Student: The target is a DUF1797 family protein from Limosilactobacillus reuteri.

Target sequence: MTEAELVVIIIRLIAMQNDDSRDRQKLTFEKFGIPLCYVTYIHSMEEFIFVRYRPYERFRFDDIDLVAIEVF

Starting nanobody, numbered sequentially along the chain: QVQLQESGGGLVQSGGSLRLSCAASRNIFSLILVGWYRQAPGNQRELVASILRNGIEIYVDSVKGRFTISRDIAENTVYLQMNSLNPEDTAVYYCKGLRILNRQLVEYWGKGTQVTVSS

Computed backbone of the complex, before any changes:
Amino acid sequence: MTEAELVVIIIRLIAMQNDDSRDRQKLTFEKFGIPLCYVTYIHSMEEFIFVRYRPYERFRFDDIDLVAIEVF
Amino acid sequence: QVQLQESGGGLVQSGGSLRLSCAASRNIFSLILVGWYRQAPGNQRELVASILRNGIEIYVDSVKGRFTISRDIAENTVYLQMNSLNPEDTAVYYCKGLRILNRQLVEYWGKGTQVTVSS
């Protein structure tokens, strides 16, 4: 895992925050074609919802830094 | 605004050790990562090592096993322990902090500290 990979994750999360065309923006993160987690940004709440598939976990974050680290 | 100040550079013989310090003006937990870069004359600045807020450490292959990044949260300081130094490690070493502020990626850089390894 590299610093460049973390930066890409951060840029994608910022893009979700900046895309207000819908209240909810969702992005799935994969490795080797396998979905590992997804993140939903809810503009009206200014919150991220993080869902990991294995094991199943669901967290709410209002801090993009915490989401980025969790995806990484 | 975060200010980063490097210290600990100097002249050392090949095979020697140095410990660099990067003191931050604010709580280092406001930074998603803190890292060390280096630049030798005529070269591009390159990553050496980084430590993420959650404690994950990243090293470039050329320093693995020789360099160790660490932090002291109470002192707001990140360290780079450099062992088994060789002349190819000669460079200006910069501390870098990374933060997300107002939906923008923000980089903070120190002024750099010179490390010179004599043969």

Tutor: The structures and binding effects here are computed predictions, not experimental measurements.

Student: What happens with L33→D in CDR1 and R53→K in CDR2?

Tutor: The modelled interface deteriorates sharply, with no reliable binding pose. In the parent sequence, L33 rests against target E3, while R53 forms salt bridges with target D63 and D65. Lysine keeps that positive charge, but aspartate would put a negative charge beside E3. Repulsion is a plausible cause, though the mutations are not separated.

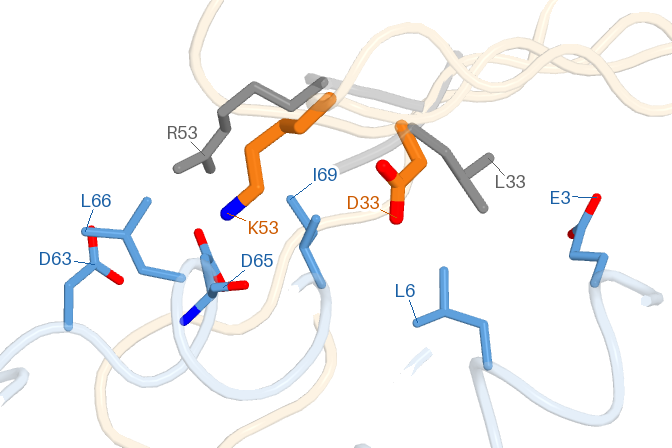
L33→D and R53→K laid onto the parent's pose near target E3, D63 and D65, with old side chains gray, new ones orange and target residues blue. Only one of the repeated predictions is pictured each time, with dashes for its possible hydrogen bonds; some don't hold up in repeat predictions, and the text doesn't count them.

Student: What about R53→G with L98→I in CDR3?

Tutor: The modelled interaction gets weaker. Glycine has no side chain to reach the target's aspartates, so the salt bridges vanish, and binder I32 also loses target I69. Position 98 stays marginal, brushing target E3 and V7 instead of V7 and I10. The missing charge pairing seems the likelier cost.

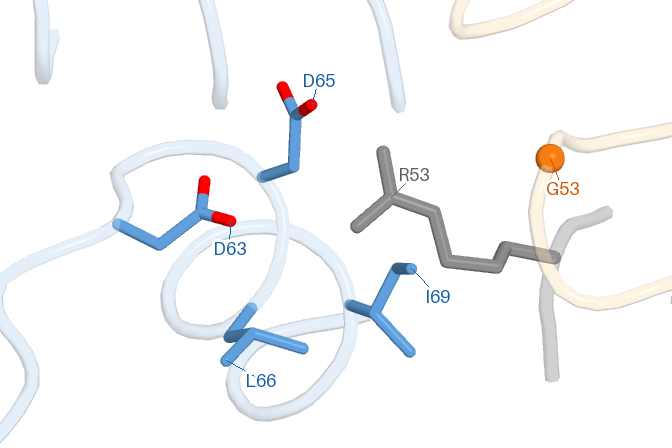
R53→G beside target D63, D65, L66 and I69.

Student: And R53→P with L98→F?

Tutor: This design makes the modelled interaction much weaker, and its placement is uncertain. Proline cannot pair with target D63 and D65 and restricts the loop's backbone. Phenylalanine adds bulk where leucine only grazes target V7 and I10. Either could contribute.

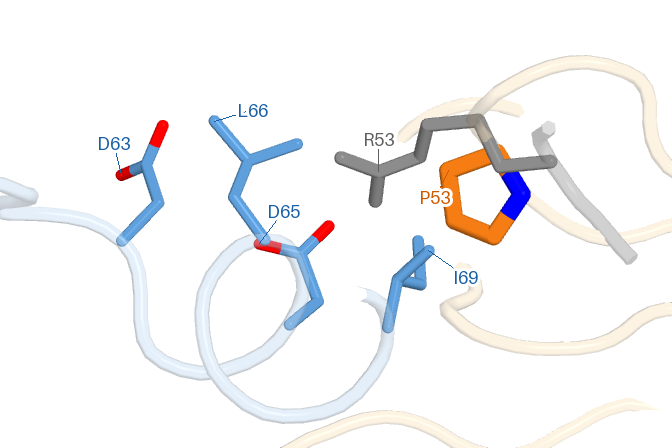
R53→P near target D63, D65, L66 and I69.

Student: How does L33→V fare alongside R103→M in CDR3?

Tutor: The modelled interface deteriorates greatly, without a dependable pose. The parent's R103 lies against target Q17 and hydrogen-bonds to its backbone, which methionine's side chain cannot do in the same way. Valine is shorter than leucine and may fall short of target E3.

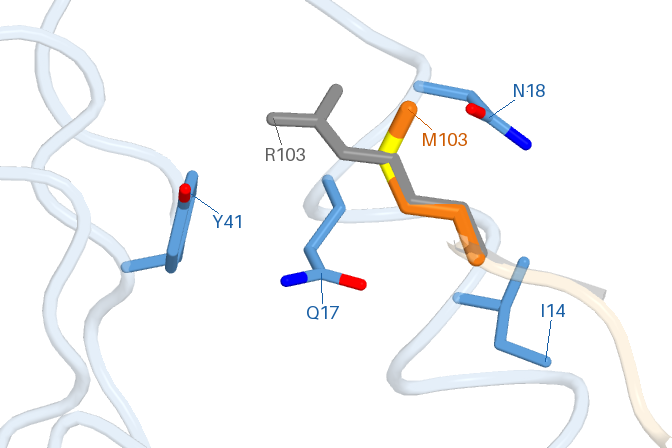
R103→M near target I14, Q17 and N18.

Student: Suppose those positions take L33→H and R103→V.

Tutor: The modelled interaction is far weaker, and the nanobody has no convincing placement. Valine lacks arginine's reach and its hydrogen-bond donors for target Q17. Histidine replaces the leucine beside target E3 with a polar ring. I cannot apportion the loss between them.

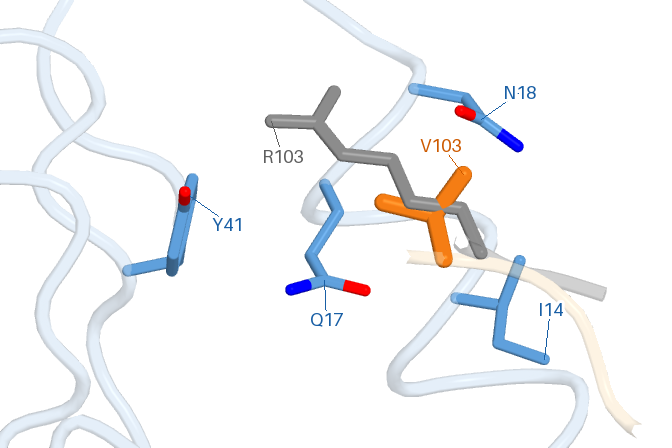
R103→V laid onto the parent's pose near target I14, Q17 and N18.

Student: What comes of R53→K, K96→P and R103→G together?

Tutor: The modelled interaction gets weaker, with no trustworthy pose. Proline removes the charge that lets K96, in CDR3, form a salt bridge with target E3, and glycine removes the side chain that holds target Q17. Those losses seem more likely to matter than the conservative change at 53.

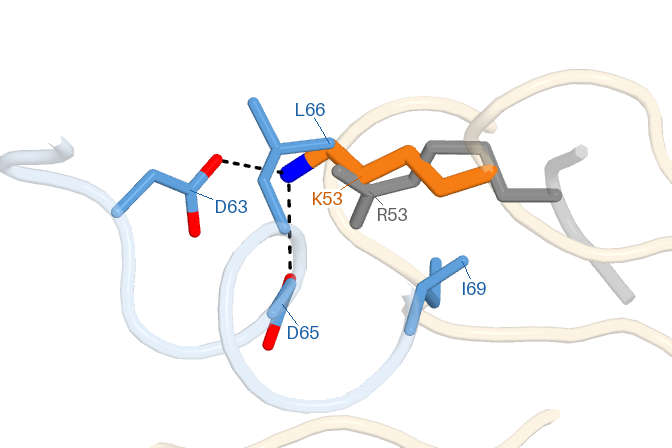
R53→K near target D63, D65, L66 and I69.

Student: What does R53→K do with Q104→E in CDR3?

Tutor: The modelled interface improves, and this design becomes the parent sequence. K53 keeps the salt bridges to target D63 and D65, while E104 only skims target I14, as glutamine does. Binder S50 loses its hydrogen bond to target E3, and binder L52 loses target L6, so the contacts do not explain the gain. They do suggest that lysine suits the acidic pair, pointing to its companion mutations in the earlier losses.

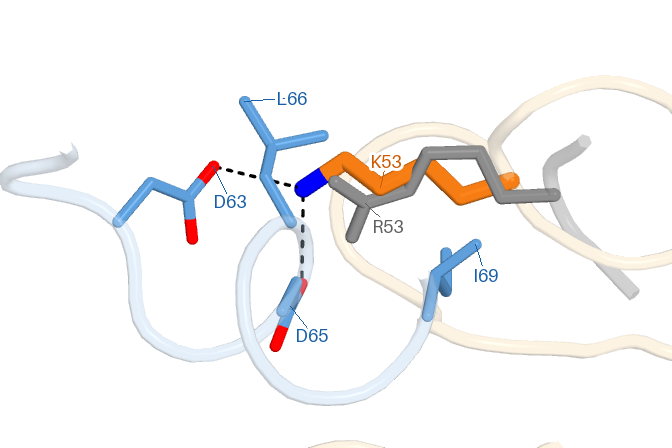
R53→K beside target D63, D65, L66 and I69.

Student: From that parent, what about L98→H and L105→A, both in CDR3?

Tutor: There is a large deterioration in the modelled interface, and no pose is credible. L105 covers V7 and I10 on a target helix, and L98 lightly touches the same residues and E3. Alanine probably leaves that hydrophobic surface exposed, while histidine brings polarity next to it.

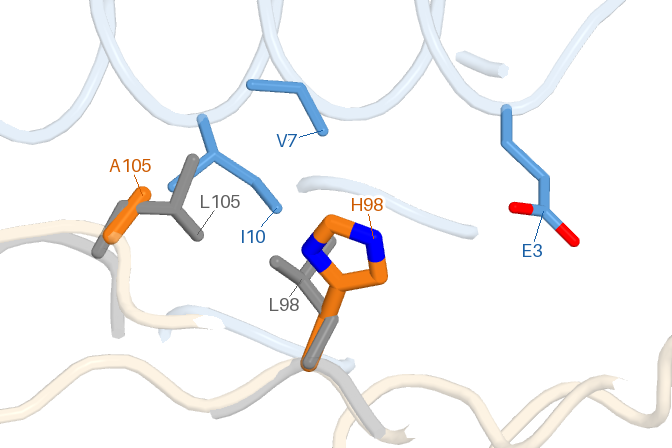
L98→H and L105→A near target E3, V7 and I10.

Student: How about L33→M with I56→R in CDR2?

Tutor: The modelled interaction gets stronger, so both mutations are carried forward. M33 touches target E3 more lightly than leucine does. R56 just reaches target I69 and F72, whereas isoleucine has no consistent contact. Binder E107 also comes near target E3, an unfavorable pairing of like charges. Arginine's reach may help, but these faint contacts offer little explanation.

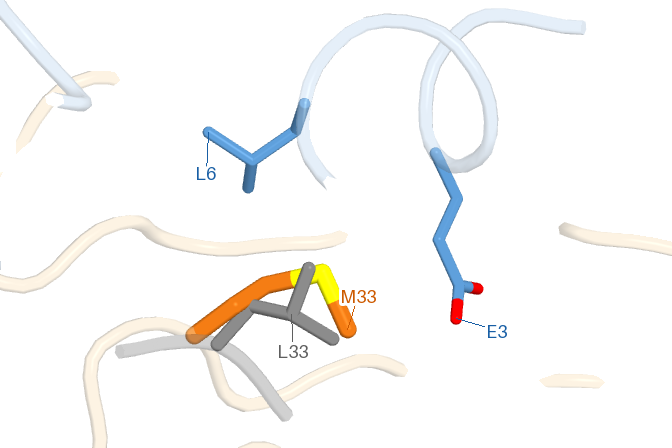
L33→M beside target E3 and L6.

Student: What follows from L31→R in CDR1 and I100→Y in CDR3?

Tutor: A much weaker modelled interaction, with the pose unresolved. I100 sits among the target's I10, I14 and I64, a hydrophobic cluster that tyrosine's large ring may not fit. L31 only grazes target D65. Arginine there could in principle pair with the aspartate, but nothing shows that it does.

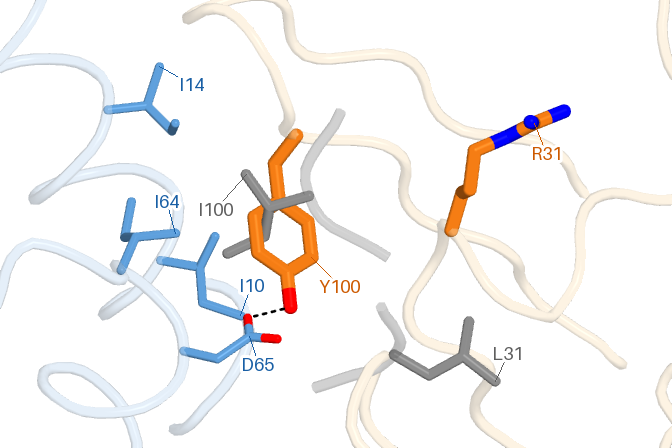
L31→R and I100→Y near target I10, I14, I64 and D65.

Student: And the combination L98→Y, I100→E and E104→L?

Tutor: The modelled interface deteriorates heavily, and no reliable pose emerges. Glutamate at 100 would bring a negative charge into the target's isoleucine cluster, close to its D65, which makes it a reasonable suspect. But tyrosine also enlarges a residue lying against target E3, and leucine removes the charge from one that skims target I14.

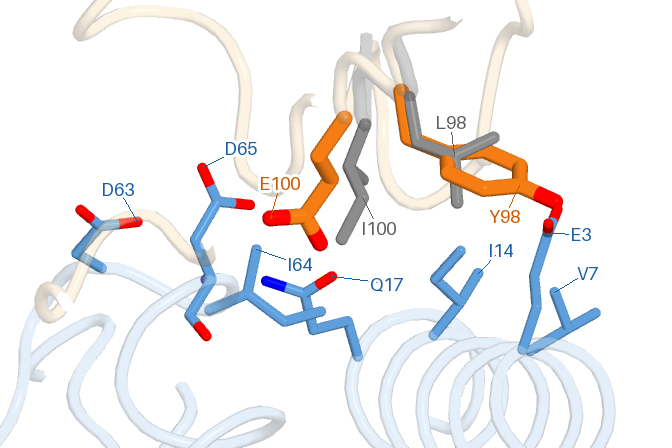
L98→Y and I100→E laid onto the parent's pose near target E3, V7, I14, I64 and D65.

Student: What if R103→G is paired with E104→D?

Tutor: The modelled interaction gets much weaker. In this parent, R103 lies along target Q17 and hydrogen-bonds to both its backbone and target N18. Glycine gives all that up for a faint touch on target I14, which the shorter D104 no longer reaches. Binder I100 loses target I64, although binder I32 gains target L6. I infer that the arginine helps hold CDR3 in place.

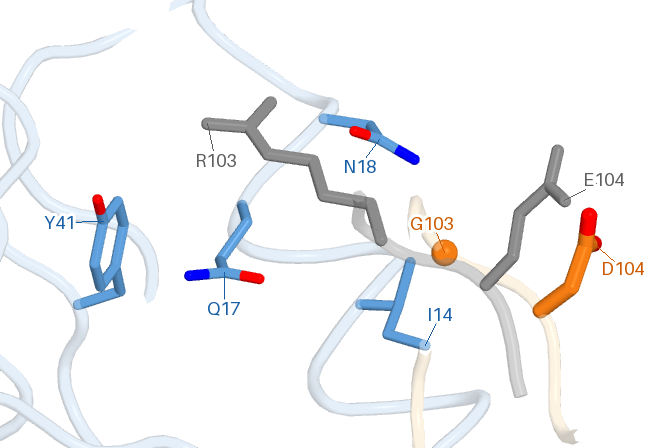
R103→G and E104→D near target I14, Q17 and N18.

Student: What happens with K53→R and R56→I, the starting residues at those positions?

Tutor: The modelled interface deteriorates markedly. R53 still forms the salt bridges, but lacks lysine's close packing against target D65 and L66. I56 loses the light contact with target I69 and F72, and binder R103 loses its hydrogen bond to target N18. Binder M33 gains contact with target E3 and L6, yet that does not compensate. So the K53 and R56 pair is favored here, perhaps for its fit, since charge at 53 is unchanged.

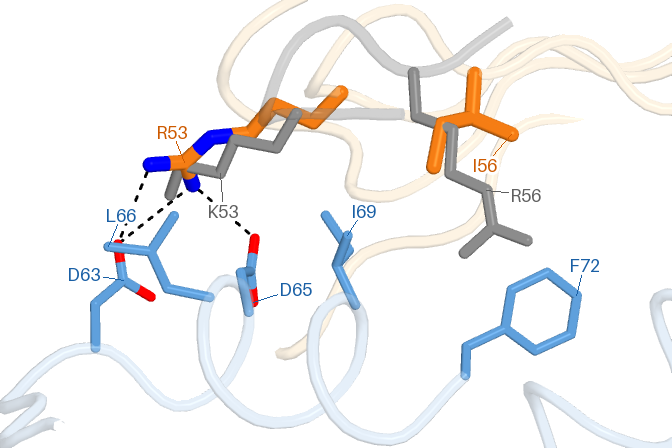
K53→R and R56→I near target D63, D65, L66, I69 and F72.

Student: What about I32→V in CDR1, with R99→Q and L105→I in CDR3?

Tutor: The modelled interaction gets stronger, making this the new parent sequence. V32 keeps target D65 and I69 but gives up I10. I105 holds target I10 and trades V7 for I11, while neither residue at 99 makes a lasting contact. Binder M33 now settles against target E3, and binder I100 adds target D65. The loops may seat better, but no single mutation can take the credit.

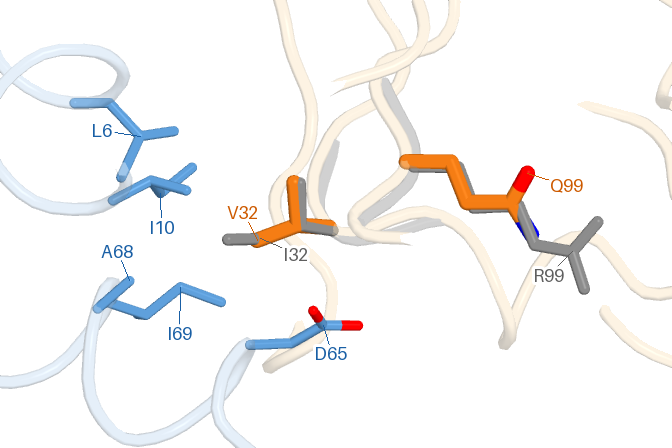
I32→V and R99→Q, with target L6, I10, D65 and I69.

Student: How does I100→T with I105→L compare?

Tutor: The modelled interaction is essentially unchanged, so the parent stays. T100 loses target I10 and I14, but keeps I64 and hydrogen-bonds to D65. Meanwhile L105 covers target V7, I10 and I11, and binder V32 picks up I10. A small polar residue seems tolerable at 100, possibly because it finds a partner while other side chains cover the hydrophobic surface.

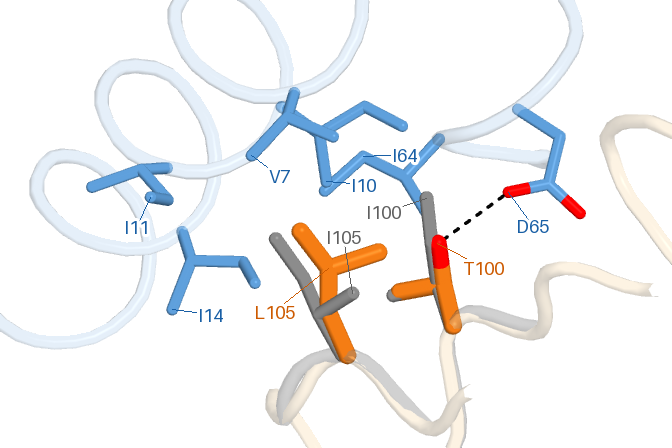
I100→T and I105→L near target V7, I10, I11, I14, I64 and D65.

Student: And V32→M with I100→K?

Tutor: The modelled interface deteriorates substantially. M32 keeps target D65 and reaches L6 and I10, but loses I69. K100 still lies against the target's isoleucine cluster, yet loses D65 and gains no salt bridge. Binder R103 lets go of target Q17, binder I105 shifts from target I11 to V7, and binder L98 meets target E3. The longer side chains may displace CDR3, and lysine's unpaired charge may carry a cost.

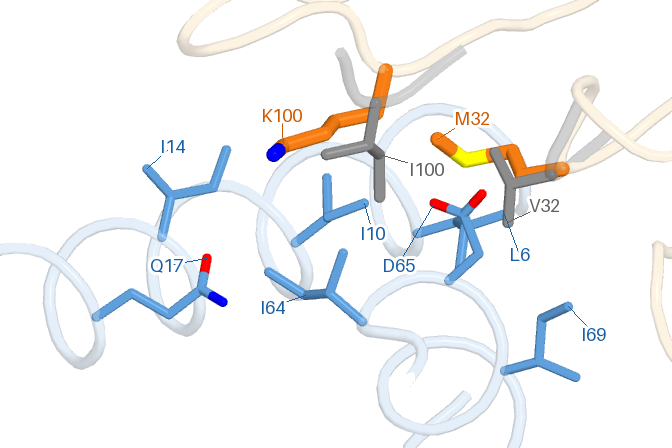
V32→M and I100→K near target L6, I10, I14, I64, D65 and I69.

Student: What do L52→F and K53→D do in CDR2?

Tutor: They leave the modelled interaction far weaker, with no dependable placement. Aspartate would face target D63 and D65 with a like charge, likely turning attraction into repulsion. Phenylalanine may also crowd the spot where L52 nestles against target I69 and F72.

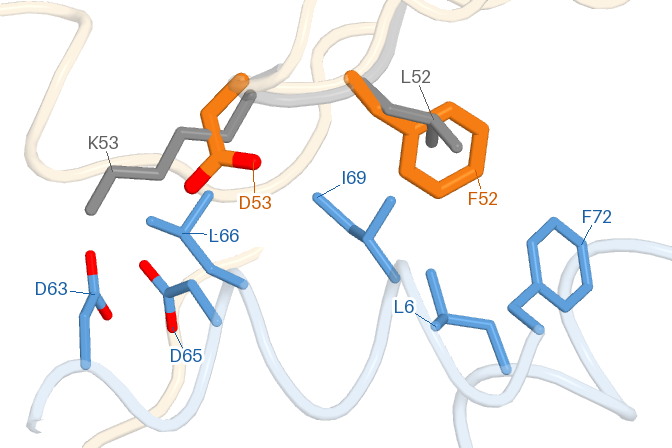
L52→F and K53→D laid onto the parent's pose near target D63, D65, I69 and F72.

Student: What about L52→A, R56→Y and I58→R, all in CDR2?

Tutor: The modelled interface deteriorates by a wide margin. A52 keeps target I69 but no longer reaches F72, and Y56 loses arginine's light touch on both. R58 lies against target F72, as isoleucine does, and adds a hydrogen bond to its backbone. That bond apparently cannot offset the other changes, including the reduced hydrophobic cover.

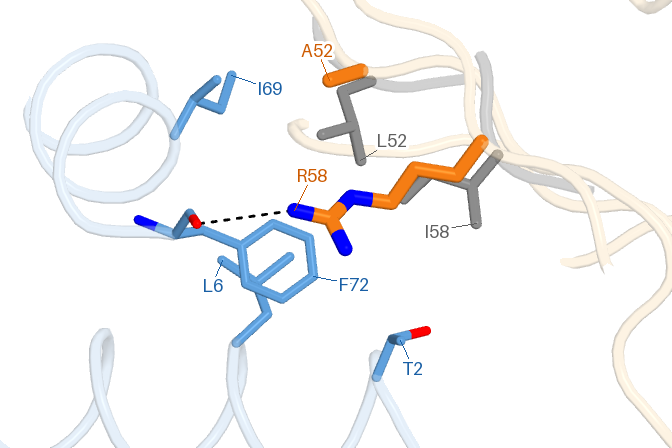
L52→A and I58→R near target L6, I69 and F72.

Student: Which design comes out best overall, and what does this target want?

Tutor: The best carries I32→V, L33→M, R53→K, I56→R, R99→Q, Q104→E and L105→I. Its modelled interaction is far stronger than the starting nanobody's, and its interface is predicted with confidence.

Best sequence: QVQLQESGGGLVQSGGSLRLSCAASRNIFSLVMVGWYRQAPGNQRELVASILKNGREIYVDSVKGRFTISRDIAENTVYLQMNSLNPEDTAVYYCKGLQILNREIVEYWGKGTQVTVSS

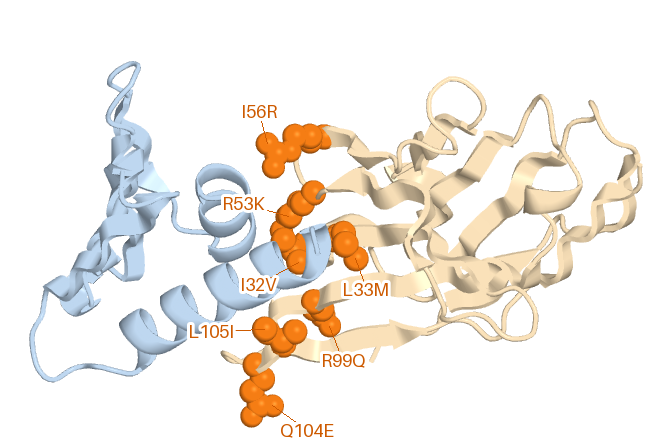
The whole complex, with the target pale blue, the binder pale orange and side chains that differ from the start as orange spheres.

Tutor: The predictions favor medium-sized aliphatic side chains over the target's hydrophobic helices. Binder I100 covers target I10, I14 and I64, and binder I105 covers I10 and I11, though threonine at 100 with leucine at 105 does about as well. Binder V32 and L52 meet target I69, as does the polar N54, while L52 and I58 flank target F72.

Around that core, they favor a positive residue at 53 for target D63 and D65, preferably lysine accompanied by R56, and arginine at 103 to hydrogen-bond with target Q17 and N18. Target E3 takes a salt bridge from binder K96, a hydrogen bond from framework Y37 and packing from M33, although binder E107 remains a like charge nearby.

Since the mutations come in groups, the cautions are inferences. The predictions argue against acidic residues at 33 or 53, bulky or charged ones at 100, rings at 98, alanine at 52 or 105, and removing the positive side chains at 53, 96 or 103.